User: The target is a nuclear transport factor 2 family protein from an unclassified Streptomyces.

Target sequence: MNPSEPWPKRVSVEHVYLSYAYLNARDYDAFASLLDEDVTLRESDGTAAFGRAAVTAAEECRRFTYVIEDLWGSAEKMVVTGIRRRPEDPCTAVDFAAIFNLSKCGLISSCRTYVAPVSADEEARGGARKET

Starting binder sequence: MSEAERFRALILRRMHAARRHARRNPEVARFQLRFFEKSIGDFGPETRREMEPAIEFLRRVIEERRRR

Structure prediction before any mutation:
Amino acid sequence: MNPSEPWPKRVSVEHVYLSYAYLNARDYDAFASLLDEDVTLRESDGTAAFGRAAVTAAEECRRFTYVIEDLWGSAEKMVVTGIRRRPEDPCTAVDFAAIFNLSKCGLISSCRTYVAPVSADEEARGGARKET
Amino acid sequence: MSEAERFRALILRRMHAARRHARRNPEVARFQLRFFEKSIGDFGPETRREMEPAIEFLRRVIEERRRR
């Protein structure tokens, strides 16, 4: 590996992984320290949070647990895929993807998360079709 | 602040956070330890001296958790 090349990307990879690890550990001070002051967070349901304090508070309220399966990208832009769930409710497990932008020092400047439906067929089978 | 100074400050901040929370989640501590061990050669002697106590602490915490 080129020894002069990778510290910005190495930092960005570390910070994305740590952001989820600290959320899993419920260490919101450590999580917040990974965020740019003007960070934005956008969820697949259209909700958004703006600024370090608001993003941290939103994650604290959500209290998801994450398992990362793949992570790749550049120092400035990282993509993550994995599983997101509440630890007390296995039925909340869903596949997720997240796209991160990172600053020059590797602070997270934005995160947009997409989730796959648990099951479109399960949702439809359990919902309106059987009841109507 | 220069890019090198920003990198150093960021790494040291990460190490302080890692020490605070290592016992709660030893897998995070193990991952961070590997990152710090791979990164320490990128820094000058003064920064390495600041990093070494944190690395040693993380090693001890990880070893203690393995024995429990």

Reply: All structures and binding effects discussed here are computed predictions, and none has been measured.

User: If we introduce R14V, should we expect the binder to improve?

Reply: No, expect a decline. In the starting design, R14 on the binder's first helix lies against the target's H15, S33 and L34 and hydrogen-bonds to S33. With valine, the model cannot place the binder reliably. The short side chain probably lacks the reach for that patch, and it has no hydrogen-bonding group.

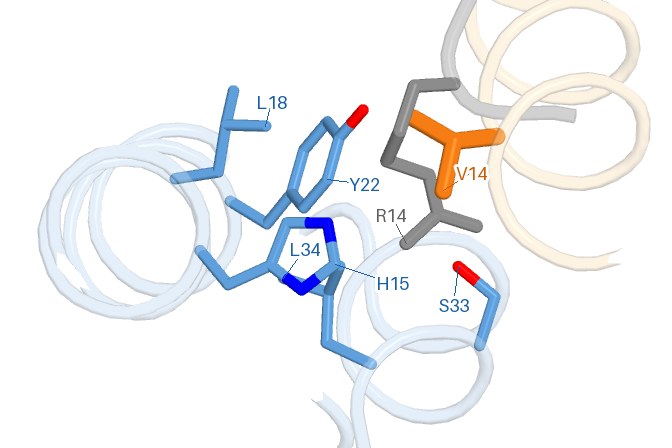
R14V beside the target's H15, L18, Y22, S33 and L34, with the old side chain gray, the new one orange and target residues blue. Here and below, any dashes link polar atoms that lie close in one sampled model; the text goes by what most predictions agree on, which may be fewer bonds.

User: Is F35N predicted to improve on the incumbent, the best design so far?

Reply: No, it's a predicted step backward. F35, on the binder's second helix, rests on the target's R10, V11 and E14, and the mutant has no dependable pose. Although two of those residues are charged, their carbon stems can join V11 in supporting a ring. Small, polar asparagine likely covers that surface poorly.

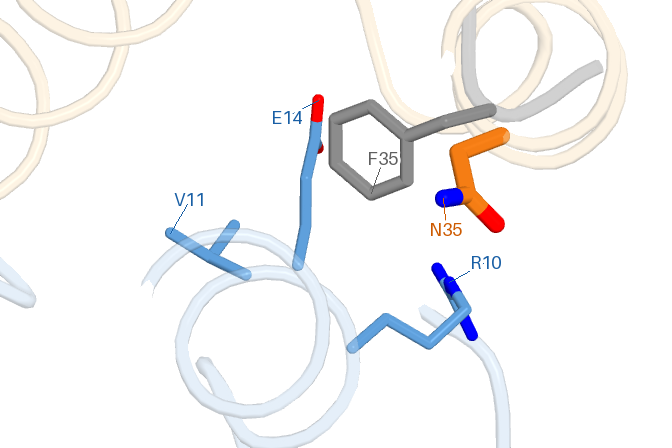
F35N with the target's R10, V11 and E14.

User: Classify the predicted effect of E3D with F35T: affinity-enhancing, affinity-reducing or neutral?

Reply: Affinity-reducing, by prediction. The binder's E3 only grazes the target's W7, whereas threonine removes the ring that covers the target's R10, V11 and E14. No convincing complex emerges. Given F35N, the lost ring is the likelier cause, though this pair doesn't isolate it.

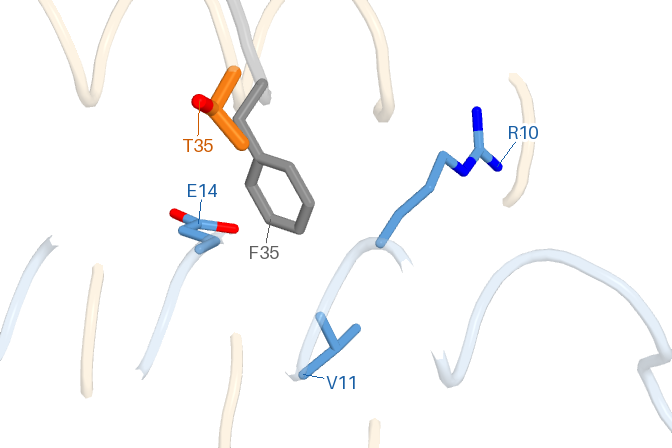
F35T with the target's R10, V11 and E14.

User: Is the R14Y mutant expected to bind more tightly or more loosely than the incumbent?

Reply: More loosely, in the model. Tyrosine replaces the arginine that meets the target's H15, S33 and L34, and the binder's placement becomes uncertain. Since a small and a large replacement both fare worse, bulk alone seems insufficient. Arginine's flexible reach or charged tip may be what matters.

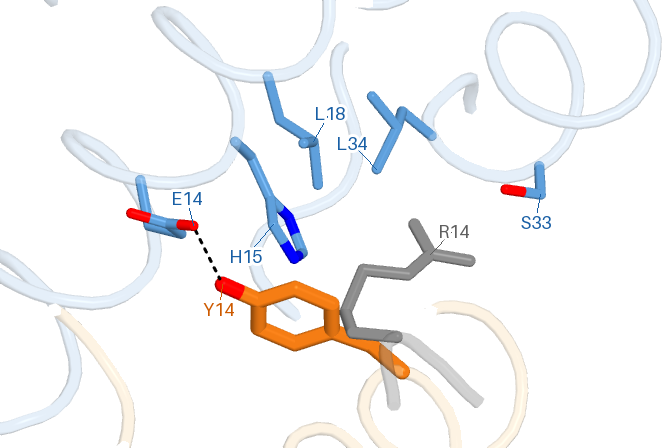
R14Y with the target's E14, H15, L18, S33 and L34.

User: Would H21E disrupt predicted binding?

Reply: No, predicted binding looks undisturbed. H21, on the binder's first helix, hydrogen-bonds to the target's D27 and touches D27 and A30. Glutamate instead lies against the target's Y22 and hydrogen-bonds to it, but puts a negative charge near D27. The new bond may be offset by repulsion and the lost contacts. The starting design remains the incumbent.

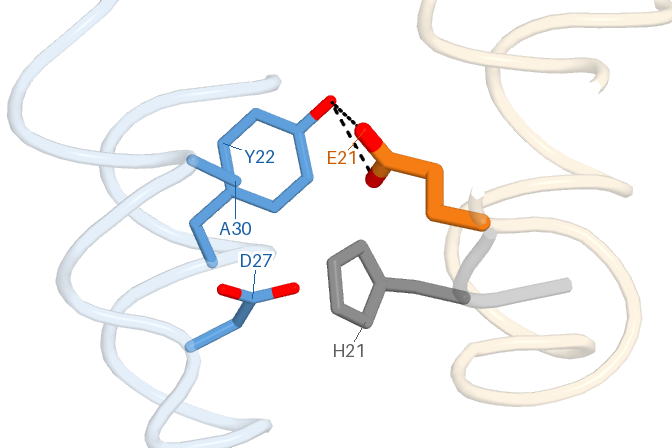
H21E with the target's Y22, D27 and A30.

User: Predict the direction in which N25I with V28F shifts affinity.

Reply: Downward; predicted affinity drops. The binder's N25, in the loop between its helices, brushes the target's A25, while V28 on the second helix sits against the target's A21. The mutant finds no reliable pose. Phenylalanine may crowd a close approach between helices, or isoleucine may upset the loop, and the two effects can't be separated.

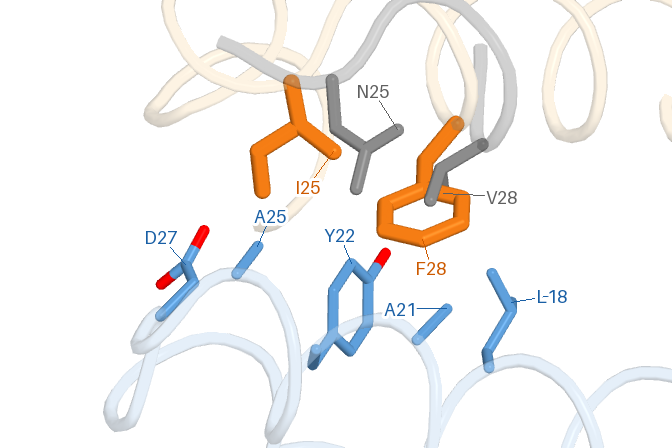
V28F and N25I with the target's L18, A21, Y22, A25 and D27.

User: Should we expect an improvement from R13T together with F31Y?

Reply: Yes, a large improvement is expected. Binder position 13 makes no lasting target contact with either residue. At position 31, on the second helix, phenylalanine lies on the target's E14 and Y17, and tyrosine keeps those while adding L18. Elsewhere, the binder's L10 gains the target's W7 and G106, and its R24 meets the target's D27.

Tyrosine keeps the ring and adds a hydroxyl, which could suit a partly polar surface, but R13T may contribute indirectly. Both mutations are carried forward.

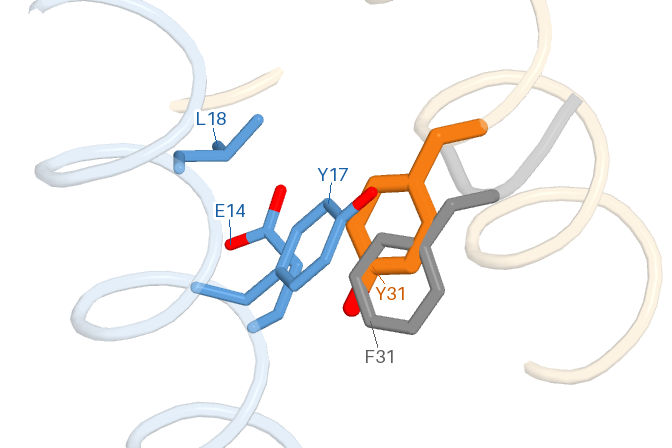
F31Y with the target's E14, Y17 and L18.

User: Does H21Q with V28A beat that incumbent in the predictions?

Reply: Yes, it's a large predicted improvement, and the binder shifts on the target. Its H21, by now against the target's D29 and A30, gives way to a glutamine that rests on the target's Y22 and hydrogen-bonds to it. Binder V28 touches the target's A21 and Y22, while alanine keeps only Y22. The binder's N25 gains a hydrogen bond to the backbone of target A21, and its E27 contacts A21 and hydrogen-bonds to target N24. At the other end, binder F7 leaves target P8, and binder L10 leaves target W7 and G106.

Glutamine offers the Y22 bond seen with glutamate without the charge, and alanine may let the loop end settle closer. Neither earns the credit alone, and both enter the incumbent.

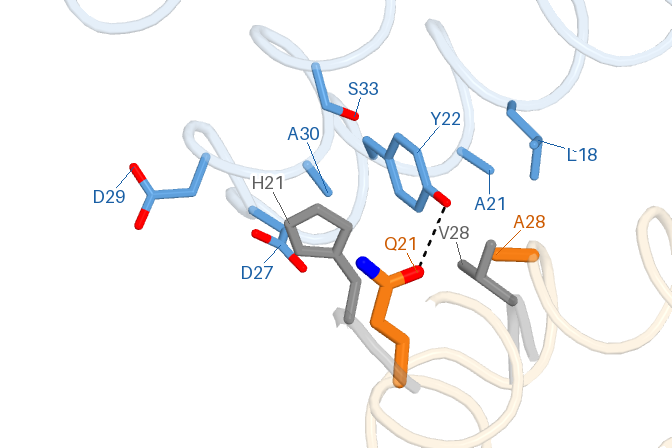
H21Q and V28A with the target's L18, A21, Y22, D27, D29, A30 and S33.

User: How would you classify the predicted effect of Q32R with D42E on affinity?

Reply: Strongly affinity-reducing, as modelled. On the binder's second helix, Q32 lies on the target's L18 and hydrogen-bonds to Y22, while D42 forms a salt bridge with the target's R10. The mutant has no trustworthy pose. Arginine may be too long for its site, and glutamate, though still negative, may misalign the bridge. Either could be responsible.

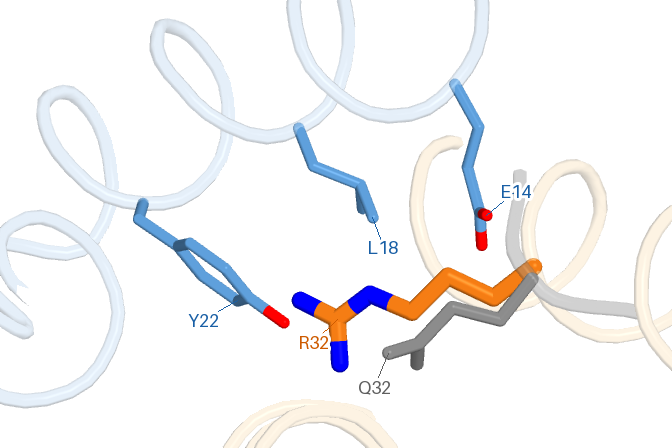
Q32R with the target's E14, L18 and Y22.

User: With F7R and Y31F, is predicted binding tighter or looser?

Reply: Much looser, the model suggests. F7, on the binder's first helix, covers the target's W7 and V11, but arginine keeps only W7. Binder Y31, now on the target's Y17 and A21, reverts to a phenylalanine touching V13, E14 and Y17. The binder's L10, I11 and F35 all gain contact with target W7, yet that doesn't compensate. A charge in a hydrophobic patch is a plausible cost, although the lost hydroxyl may matter too.

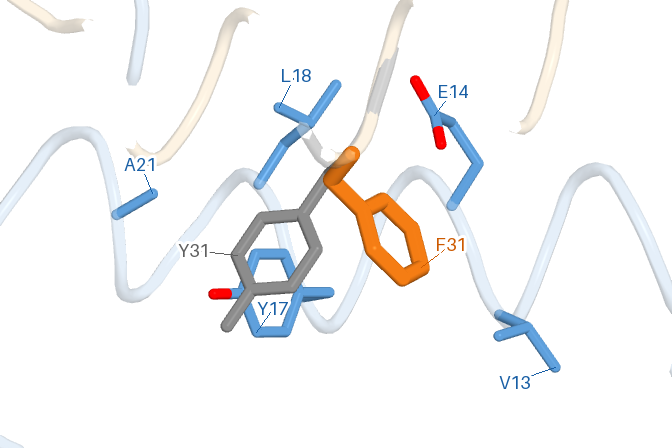
Y31F with the target's V13, E14, Y17, L18 and A21.

User: Is S39H predicted to disrupt binding?

Reply: Yes, predicted binding is severely disrupted. S39, on the binder's second helix, hydrogen-bonds to the target's R10, and with histidine the model finds no settled placement. The binder's F35 and D42 also engage that arginine, so a ring in place of a small hydroxyl may crowd the whole arrangement.

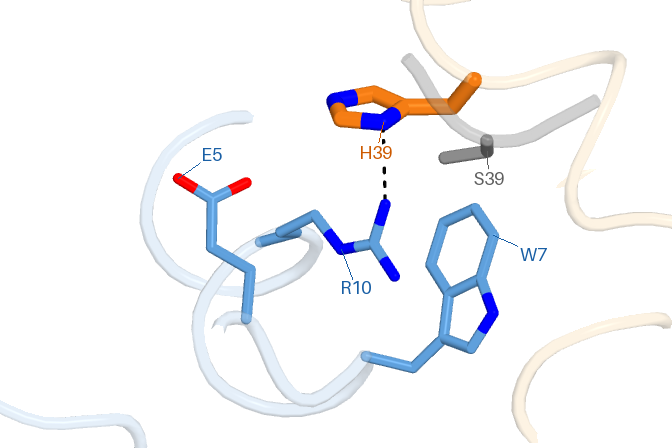
S39H with the target's E5, W7 and R10.

User: Which way do you predict E27Q with Q32V moves affinity?

Reply: Downward; predicted affinity falls sharply. Glutamine at binder position 27 preserves glutamate's contact with the target's A21 and hydrogen bond to N24. Valine at 32 still touches the target's L18 and makes a backbone hydrogen bond to E14, but glutamine's bond to Y22 is gone. The binder's Q21 loses Y22 as well. Meanwhile, binder L10 meets target H15, and binder R14 hydrogen-bonds to H15 and the backbone of target S33.

Losing hold of Y22 may explain the drop, though the charge removed at 27 could also count.

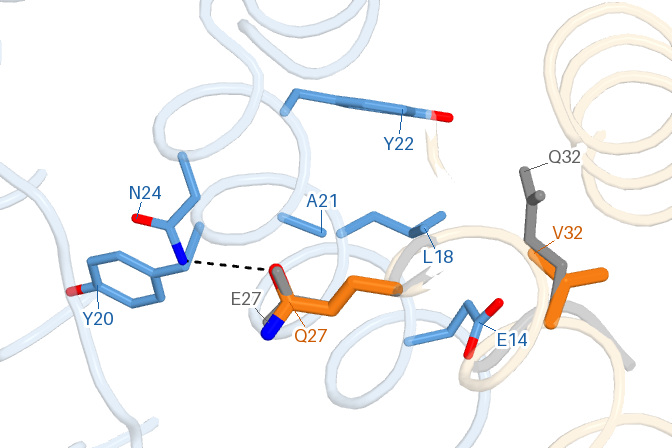
E27Q and Q32V with the target's E14, L18, Y20, A21, Y22 and N24.

User: If we introduce L10I, should we expect a better binder?

Reply: Yes, improvement is expected. Leucine at this first-helix position touches the target's V11, and isoleucine reaches C105 as well. The binder's R6 gains the target's W7 and C105, and its R14 settles on the target's L18, although its Q32 loses the hydrogen bond to target Y22. Branching nearer the backbone probably fits this hydrophobic patch better. L10I joins the incumbent.

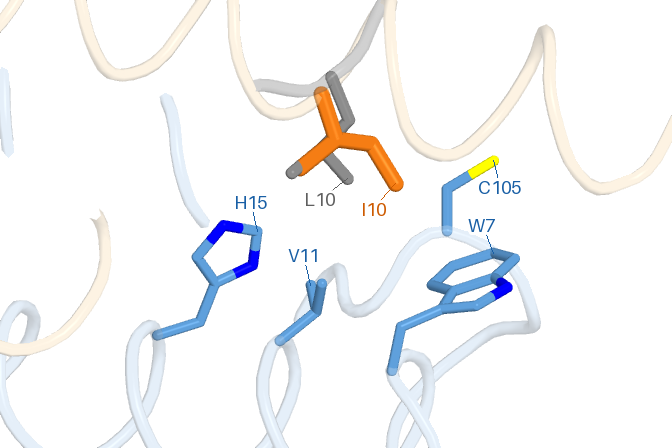
L10I with the target's W7, V11, H15 and C105.

User: Is the F7Y mutant a predicted improvement over the incumbent?

Reply: No, it's a large step backward in the predictions. Phenylalanine contacts the target's W7 and V11, while tyrosine retains only W7. Binder R6 loses target W7, binder R14 loses target L18, and binder Y31 loses target A21, though Q32 regains its bond to target Y22. Arginine at position 7 also gave up V11, suggesting that this spot favors a wholly nonpolar side chain.

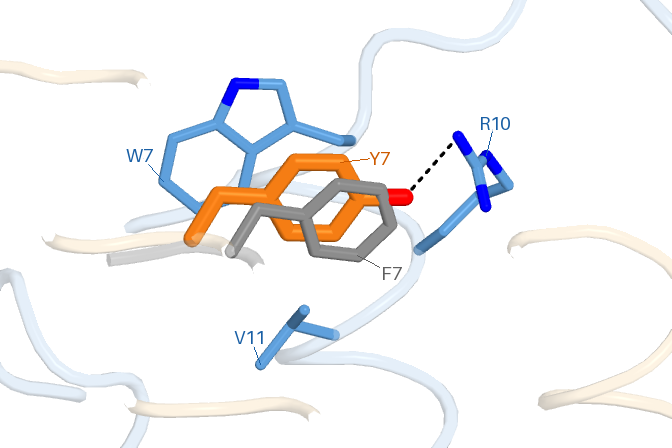
F7Y with the target's W7, R10 and V11.

User: Is A17L predicted to be affinity-enhancing, affinity-reducing or neutral?

Reply: Affinity-reducing, according to the model. A17, on the binder's first helix, only skims the target's Y22, and leucine merely skims S33 instead. The extra bulk buys no substantial packing, but such faint contacts don't explain the decline.

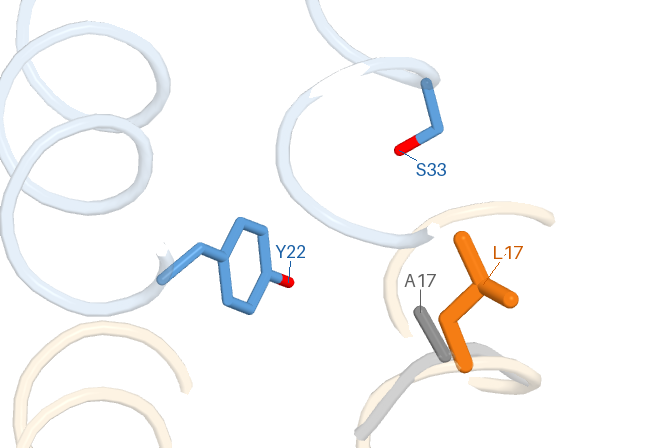
A17L with the target's Y22 and S33.

User: Should the K38R mutant bind more tightly or more loosely in the model?

Reply: Neither; it is predicted to bind about as well. K38, on the binder's second helix, has only glancing contact with the target's M1, N2 and R10, and arginine just brushes R10. Exchanging long, positive side chains at the rim likely changes little. The incumbent keeps its lysine.

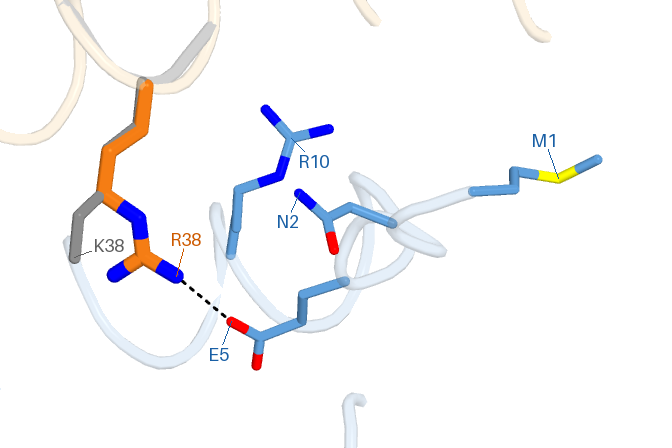
K38R with the target's M1, N2, E5 and R10.

User: Would you expect A17K to disrupt binding?

Reply: Yes, predicted binding suffers. Where alanine hardly meets the target's Y22, lysine hydrogen-bonds to the target's S33, and the binder's K38 gains a backbone hydrogen bond with target R10. However, the binder's R6 and I10 both lose target C105. With leucine also worse, a larger residue at 17 may disturb how the first helix sits, even when it adds a bond.

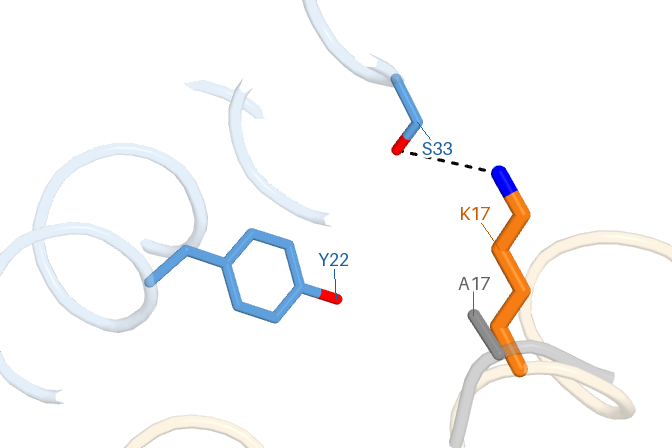
A17K with the target's Y22 and S33.

User: Predict how I10A with Y31N shifts affinity.

Reply: Downward; predicted affinity drops steeply. The binder's I10 contacts the target's V11 and C105, and its Y31 covers the target's Y17 and A21. With both shortened, no credible pose remains. Removing packing surface from both helices is the likely reason, though each mutation's share is unknown.

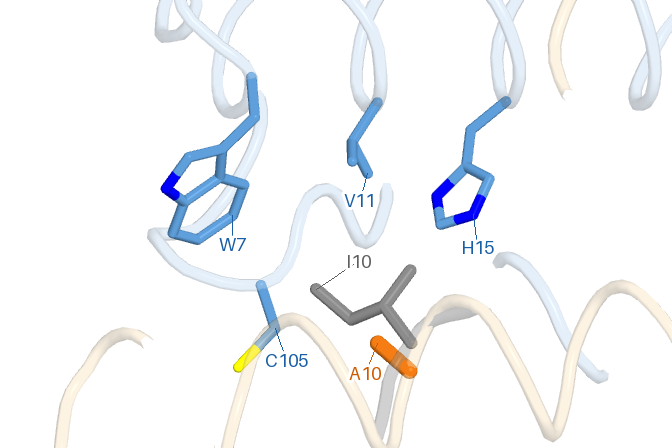
I10A with the target's W7, V11, H15 and C105, the mutant laid onto the incumbent's pose.

User: Which design comes out best, and what does this target want from a binder?

Reply: The best design carries L10I, R13T, H21Q, V28A and F31Y. It is predicted to bind far better than the start, with a confidently modelled interface.

Final binder sequence: MSEAERFRAIILTRMHAARRQARRNPEAARYQLRFFEKSIGDFGPETRREMEPAIEFLRRVIEERRRR

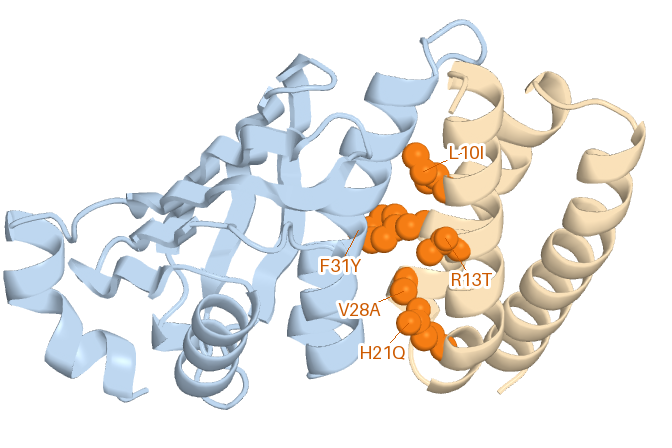
The final complex, with the target pale blue, the binder pale orange and side chains that differ from the start as orange spheres.

On the binder's first helix, the predictions favor nonpolar F7 and branched I10 over the target's W7, V11 and C105, flanked by E3 and R6. They favor keeping the long, flexible R14, which ends up on the target's L18 and hydrogen-bonded to Y22.

On the second helix, they favor aromatic Y31 over the target's Y17 and A21, and F35 over its R10, V11 and E14. The target's R10 also takes a hydrogen bond from the small S39 and a salt bridge from D42, while binder Q32 rests on target L18.

Around the binder's loop, they favor neutral, polar Q21 and small A28 against the target's Y22. Binder R24, N25 and E27 add polar links to target D27, the A21 backbone and N24, respectively. Support for Q21, A28, Y31, Q32 and D42 comes from paired mutations, so their individual worth is less certain.

The predictions argue against polar groups at binder position 7, small replacements for F35, valine or tyrosine at 14, and added bulk at 17 or 39. An extra hydrogen bond is not enough to improve predicted binding when it comes with lost packing elsewhere.